The site on the serine/threonine-protein kinase RsbW from Shimia posed a problem of mixed chemistry. Its helices presented hydrophobic side chains near charged ones, with polar loops alongside, so a binder had to cover an oily surface without stranding a charge away from water. The binder was a nanobody, edited by a script, with each candidate compared against the best design so far, called the parent sequence. Binding was never measured, and every structure and effect described here came from computational prediction.

Target sequence, possibly one domain of the protein: MPQDYPRFTIQFSGTPQGVRRALSQIRSELGTAGASPDQMGRIETVMAEVLNNVVEHALAGQPNGLVETFGQRRQGDWAFQVRDSGQPLPKMRLPGEALPTVNTRREDLPEGGFGWAMVHMLTSDVSYSRQTGRNCLKFSVPDY

Starting nanobody: EVQLVESGGGLVQAGGSLRLSCVASGITFGYGLRAWYRQPPGNERDWVATIVFGVTRYADSVKGRFTVSRDNAKNTLYLQMNSLEPEDTATYYCWDYNSDIWGQGTLVTVSS

The two are predicted to dock like this:
Amino acid sequence: MPQDYPRFTIQFSGTPQGVRRALSQIRSELGTAGASPDQMGRIETVMAEVLNNVVEHALAGQPNGLVETFGQRRQGDWAFQVRDSGQPLPKMRLPGEALPTVNTRREDLPEGGFGWAMVHMLTSDVSYSRQTGRNCLKFSVPDY
Amino acid sequence: EVQLVESGGGLVQAGGSLRLSCVASGITFGYGLRAWYRQPPGNERDWVATIVFGVTRYADSVKGRFTVSRDNAKNTLYLQMNSLEPEDTATYYCWDYNSDIWGQGTLVTVSS
Repeated sequence: MPQDYPRFTIQFSGTPQGVRRALSQIRSELGTAGASPDQMGRIETVMAEVLNNVVEHALAGQPNGLVETFGQRRQGDWAFQVRDSGQPLPKMRLPGEALPTVNTRREDLPEGGFGWAMVHMLTSDVSYSRQTGRNCLKFSVPDY
Repeated sequence: EVQLVESGGGLVQAGGSLRLSCVASGITFGYGLRAWYRQPPGNERDWVATIVFGVTRYADSVKGRFTVSRDNAKNTLYLQMNSLEPEDTATYYCWDYNSDIWGQGTLVTVSS
């Protein structure tokens, strides 16, 4: 049984164009690793929300901010780490997974709307840490 | 143009069942986030259930009684409602996250 599951590392500049190129590269890496269309769709959806959040919020005011994305195939899921040197998350916490339960107006949604709720729905083992001025977000996307 | 059309509402006795449908048009078939909401008479719209891909979540008041599902071949979102109670009386709406479009609503009346 091989113990060397596919892995990849992608570095990109923290701009909207950089995110688009990174997502294209992630799709290519997943295709090479044999991910199903459903797996690729779920991972692309999660990564789009995460990487856009990094660029829009953590790297605001950093014109050449660098983002590093690590992907690792495992038995039953894909594990990811996203690292950047941007600002820490507010209160050093991940946004909650709560969906609106009382009031549904769009303007009452948290920053990013349902984005973080969707990330929590599609992932497991979500954690955030910050060390030596760098954010590290870890999560996994189950095969199903 | 994106359109969502709900159907399947009506009058049902308490304890009964209904299945609501929401047919989407003008959007790409996919596994995007979609939700059911309901607006009881004289009240604000409340969240009922959400589906994104095959992952679902439910409001506590409907857990175990309602099931949301998706048929991508028919571009249709369903809400199966079982063990209906008078408190479930409301206009039910479907909502698409990406387009921020709501359907016109379908009325469910549960009589005691």

Residues are numbered sequentially along each chain, without an antibody numbering scheme, and all edits refer to the binder. At the start, the binder's L33 in CDR1 lay against the target's F114 and M118. From CDR2, T50, V52, F53, V55 and R57 together covered the target's G41, R42, L99, M118, M121 and L122. Framework W47 also met target L99, while W95 and Y97 in CDR3 met target F114.

## Candidate 1: V55T, T56I, Y97F

The predicted effect of V55T and T56I in CDR2, with Y97F in CDR3, was negative. V55 had rested on target M121, T56 had grazed it, and Y97 had met target F114. The candidate had no reliable pose. A hydroxyl beside methionine may have been unfavorable, but the edits could not be separated. The starting sequence remained the parent.

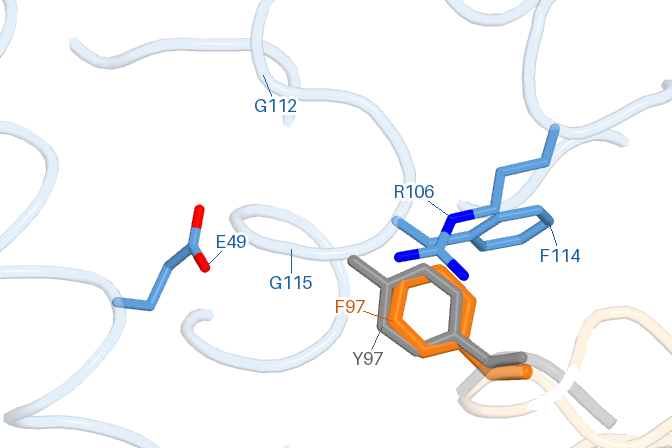
Y97F near target E49, F114 and G115, with the old side chain in gray, the new one in orange and target residues in blue. Here and below, any dashes link polar atoms that lie close in one sampled model; the discussion ignores those that don't recur across predictions.

## Candidate 2: L33F, G54D

L33F in CDR1 and G54D in CDR2 were predicted to stabilize the complex. Phenylalanine kept leucine's contacts with target F114 and M118 and extended to L99 and M121, as a broad ring can over a hydrophobic patch. Where glycine had made no steady contact, D54 formed a salt bridge with target R42.

The framework also engaged a target loop: binder Y37 and R45 hydrogen-bonded to the backbone of target P100 and V102, respectively, and binder W102 touched V102. Either edit could have driven the gain, and both entered the parent sequence.

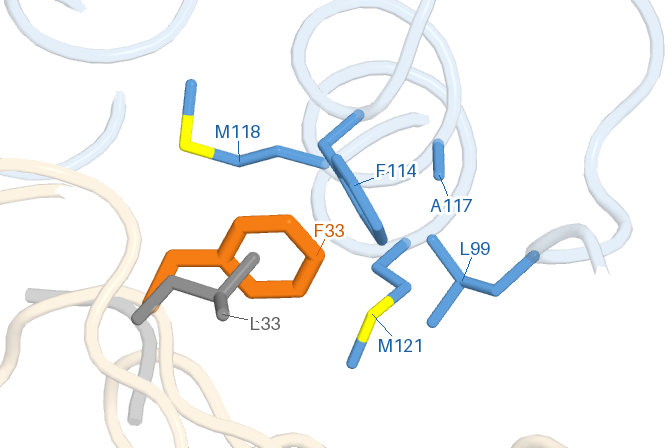
L33F with target L99, F114, M118 and M121.

## Candidate 3: F33L, Y97K

Combining F33L with Y97K gave a predicted loss. Of the ring's former partners at position 33, leucine retained only target M118. In the parent sequence, Y97 had hydrogen-bonded to target E49 and touched F114 and G115; lysine kept F114 but formed no salt bridge with E49. Binder F53 also left target T45. Thinner hydrophobic coverage plausibly explained the loss, and neither edit was kept.

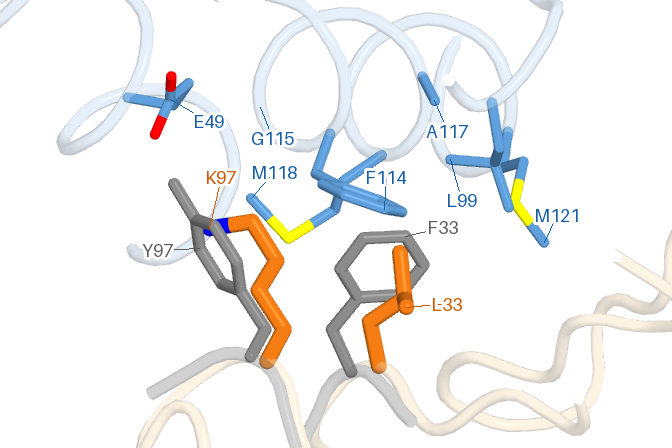
F33L and Y97K with target E49, F114, M118 and M121.

## Candidate 4: I51R, T56A

The CDR2 edits I51R and T56A were predicted to destabilize the complex greatly. Both original residues had only brushed target M121, so their contacts did not explain why no credible pose emerged. Position 51 usually faces into the nanobody fold, where a charge could disturb the loop's support. The pair was discarded.

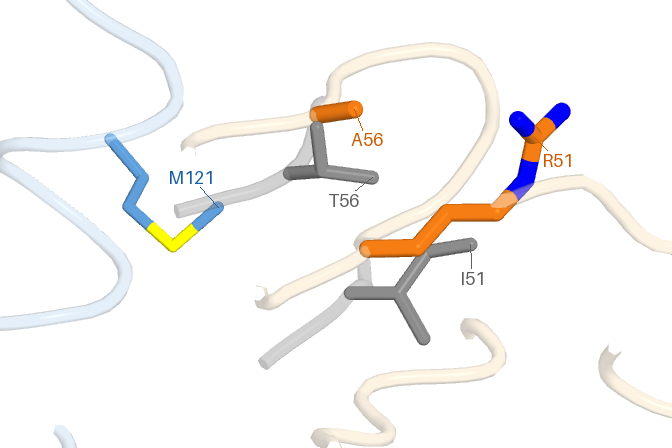
I51R and T56A beside target M121.

## Candidate 5: V52W, R57K

V52W and R57K, both in CDR2, produced a large predicted loss and were dropped. V52 had nestled among target M118, M121 and L122, while R57 had touched M121 and formed a salt bridge with target E97. The candidate could not be placed with confidence. Since lysine preserved the charge, crowding by tryptophan seemed the likelier cause.

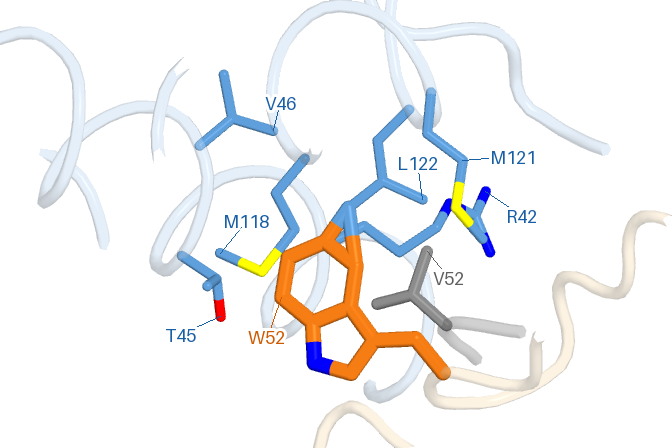
V52W among target M118, M121 and L122.

## Candidate 6: V52F, D100R

With V52F in CDR2 and D100R in CDR3, the predicted effect was strongly negative. Again a ring replaced the compact valine, and again the pose was uncertain, suggesting limited room among target M118, M121 and L122. However, the charge reversal also removed the acid that had paired with target R106, so blame could not be assigned. The parent sequence stood.

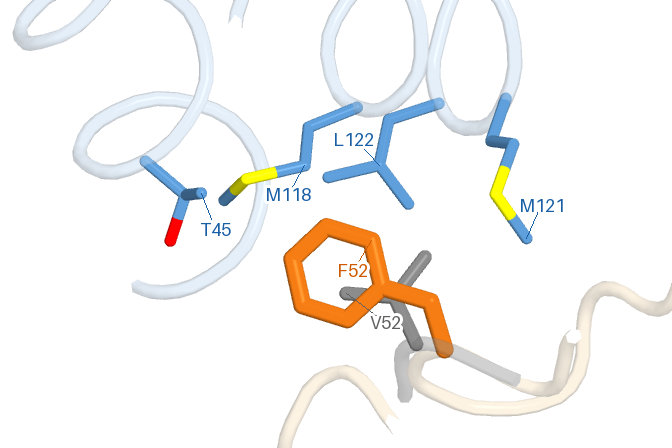
V52F with target T45, M118, M121 and L122.

## Candidate 7: I51E, Y97N

A large predicted loss followed I51E and Y97N, and neither was retained. No dependable pose showed what became of the contacts between Y97 and target E49, F114 and G115. I51 had scarcely reached the target, but it had now been replaced by charges of both signs in unfavorable candidates, consistent with a structural need for a nonpolar residue.

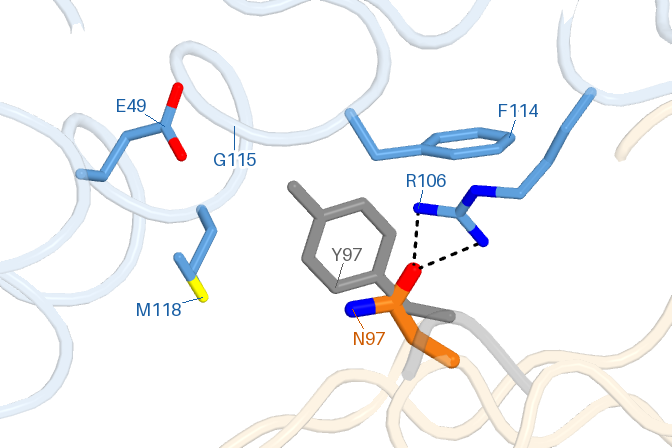
Y97N near target E49, F114 and G115.

## Candidate 8: T28I, S99N, D100K

T28I in CDR1, together with S99N and D100K in CDR3, brought a predicted gain. Positions 28 and 99 had no steady target contact before or after. K100 gave up the aspartate's salt bridge with target R106 without finding a new partner, while binder Y97 gained packing against target E49.

These contacts did not readily explain the gain, although they showed that the R106 bridge was dispensable here. All three edits passed into the parent sequence.

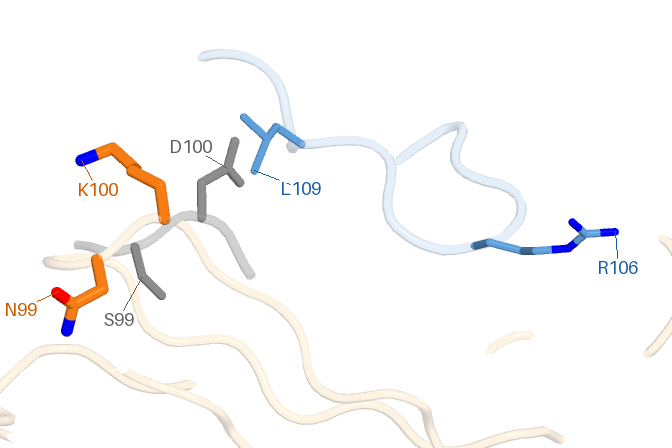
D100K and S99N near target R106 and L109.

## Candidate 9: F33H, T50I, V55L, Y97I

The set F33H, T50I, V55L and Y97I was predicted to destabilize the complex. H33 hydrogen-bonded to target T45 and kept M118, but lost L99 and F114. I50 retained target M121 but also left L99, whereas L55 added L122 to its M121 contact. I97 traded target E49 for M118 while staying on F114.

Binder Y31 gained contacts with target G41 and E44, but the framework lost its packing on target V102 and N103. The new hydrogen bonds apparently did not repay the reduced coverage, and the set was rejected.

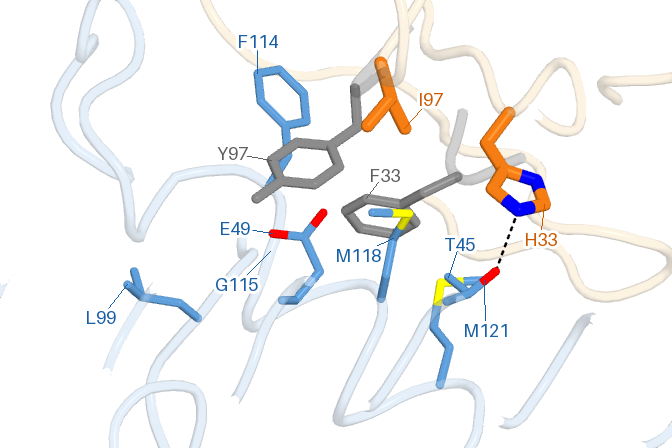
Y97I and F33H with target T45, E49, L99, F114 and M118.

## Candidate 10: F29Y, D54N, T56F, Y97M

For F29Y, D54N, T56F and Y97M, the predicted loss was large. Asparagine resembled aspartate in shape but lacked its charge, and the salt bridge with target R42 disappeared. M97 kept target F114 but lost E49. Y29 lost a marginal contact with target T45, and F56 still only grazed M121.

Binder Y31 picked up target T45, while binder F33 and Y37 lost target L99 and F114, respectively. The missing ion pair was one plausible cause among several. The parent sequence was unchanged.

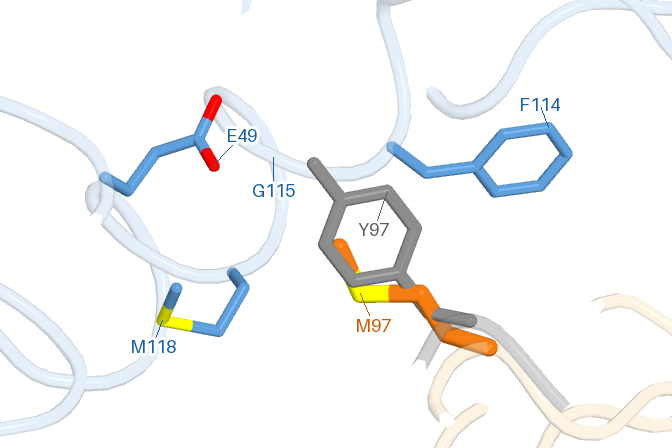
Y97M with target E49, F114, G115 and M118.

## Candidate 11: Y31N, Y97N

The predicted effect of Y31N in CDR1 with Y97N was about neutral, so the parent sequence stayed. Position 31 had no steady target contact either way. N97 still met target F114 but lost the hydrogen bond to E49, and binder F33 slipped off target L99. Neither lost contact therefore appeared essential. The result also pointed to I51E as the likelier problem in candidate 7, although the parent sequences differed.

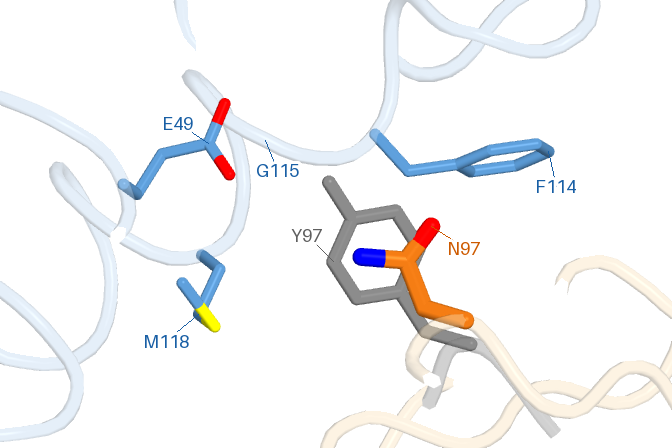
Y97N with target E49, F114, G115 and M118.

## Candidate 12: F29Y, V55I, Y97R

F29Y, V55I and Y97R were predicted to destabilize the complex severely and were not adopted. The original residues had met target T45 (faintly), M121, and E49 and F114, respectively. Arginine might in principle have paired with E49, but no trustworthy pose emerged. As with lysine earlier, a cation may have suited the neighborhood of F114 poorly, though neither was tested alone.

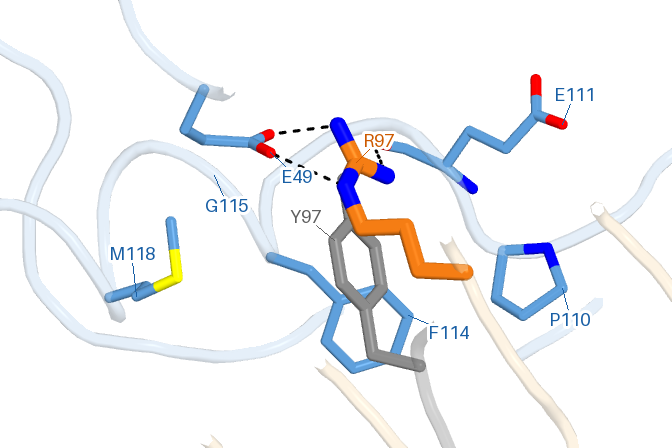
Y97R near target E49, E111, F114 and M118.

## Candidate 13: T50L, I51Y, V52E, F53Y

Rewriting CDR2 with T50L, I51Y, V52E and F53Y had a strongly negative predicted effect. The original stretch had spanned from target L99, across M118, M121 and L122, to G41, R42 and T45; its replacement had no convincing pose. Burying glutamate in the hydrophobic seat of V52 would probably be costly, though the other edits may have contributed. None was carried forward.

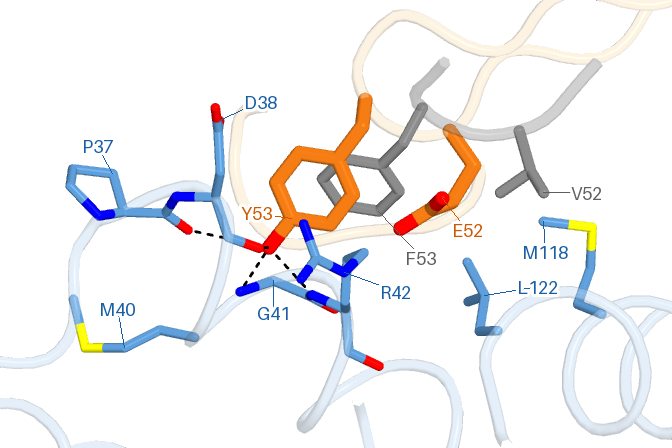
F53Y and V52E near target G41, R42, M118 and L122.

## Candidate 14: F33L, D54S, R57K, K100E

F33L, D54S, R57K and K100E together gave a large predicted loss. L33 kept target F114 and M118 but not L99, and S54 lost the salt bridge with target R42. K57 stayed on target M121, exchanging the salt bridge with E97 for a hydrogen bond to its backbone. E100 restored an ion pair with target R106, which evidently did not compensate. The CDR2 bridges thus seemed the more valuable ones, and the parent sequence was retained.

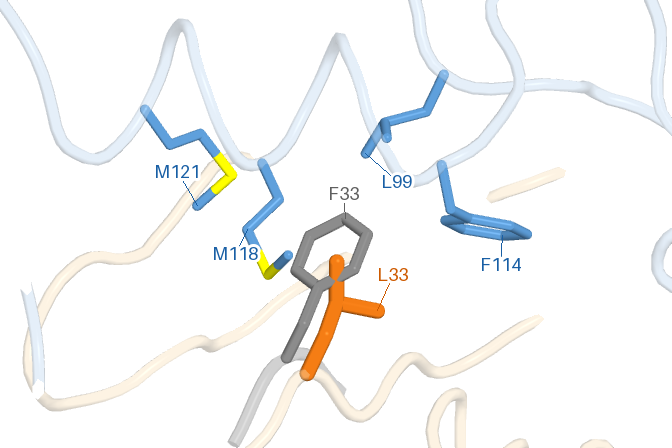
F33L with target L99, F114, M118 and M121.

## Candidate 15: F53T, D54Q, T56L, R57H

The CDR2 edits F53T, D54Q, T56L and R57H were predicted to destabilize the complex markedly and were set aside. They removed the ring that had covered target G41, R42, T45 and L122, along with the charges that had paired with target R42 and E97. T56 had offered little contact. Losing shape and charge complementarity together could explain why no reliable pose was found.

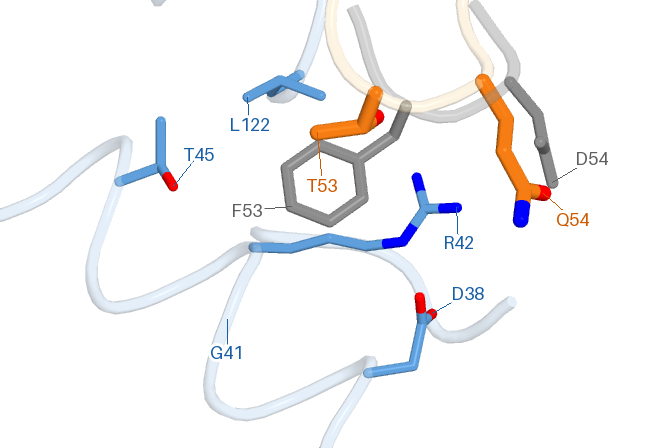
F53T and D54Q, laid onto the parent sequence's pose, near target G41, R42, T45 and L122.

## Candidate 16: F29N, G30P, Y31N, V52L

The predicted effect of F29N, G30P and Y31N in CDR1, with V52L in CDR2, was positive. Leucine met the same target residues as valine, M118, M121 and L122, and may have filled the space more fully without the rigid bulk of a ring. The new CDR1 residues made no steady target contact, though proline might have stiffened the loop.

The faint contact of position 29 with target T45 disappeared, as did the packing of binder R45 on target V102 and binder Y97 on target E49. No single edit could be credited, and all four were kept.

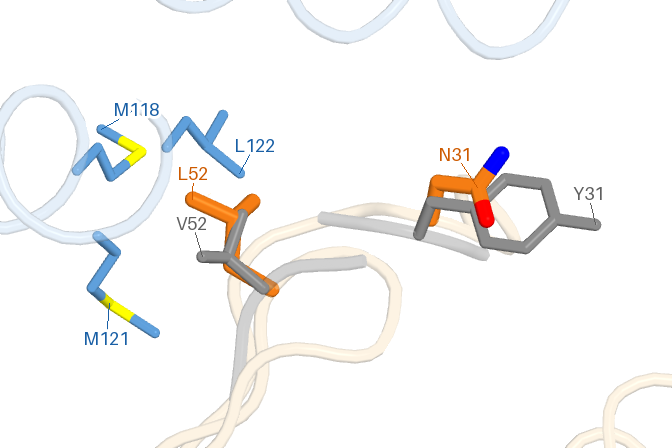
V52L and Y31N with target M118, M121 and L122.

## What the target favored

Candidate 16 was the best design overall. It showed a large predicted gain over the start, with a moderately confident interface, and carried T28I, F29N, G30P, Y31N, L33F, V52L, G54D, S99N and D100K.

Final nanobody: EVQLVESGGGLVQAGGSLRLSCVASGIINPNGFRAWYRQPPGNERDWVATILFDVTRYADSVKGRFTVSRDNAKNTLYLQMNSLEPEDTATYYCWDYNNKIWGQGTLVTVSS

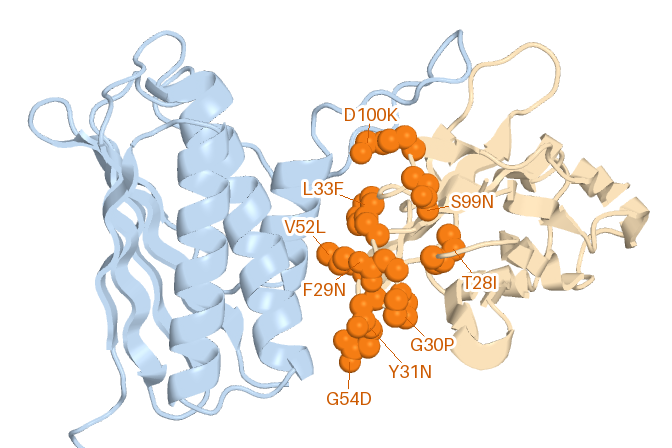
The final complex, with the target in pale blue, the binder in pale orange and side chains that differ from the start as orange spheres.

The predictions favored hydrophobic coverage of target F114, M118, M121 and L122, flanked by complementary charges. On the binder, this meant phenylalanine at 33, a modest aliphatic residue at 52 and phenylalanine at 53, supported by V55 on target M121, W47 on target L99 and W95 on target L109 and F114. An acid at binder position 54 matched target R42, and arginine at 57 matched target E97. Binder position 97 accepted tyrosine or asparagine against target F114, and position 100 needed no salt bridge.

Because edits always came in groups, the cautions remained inferences. The predictions argued against rings or a charge at 52, charges at 51, cations at 97, a smaller or more polar residue at 33, and removal of the acid at 54.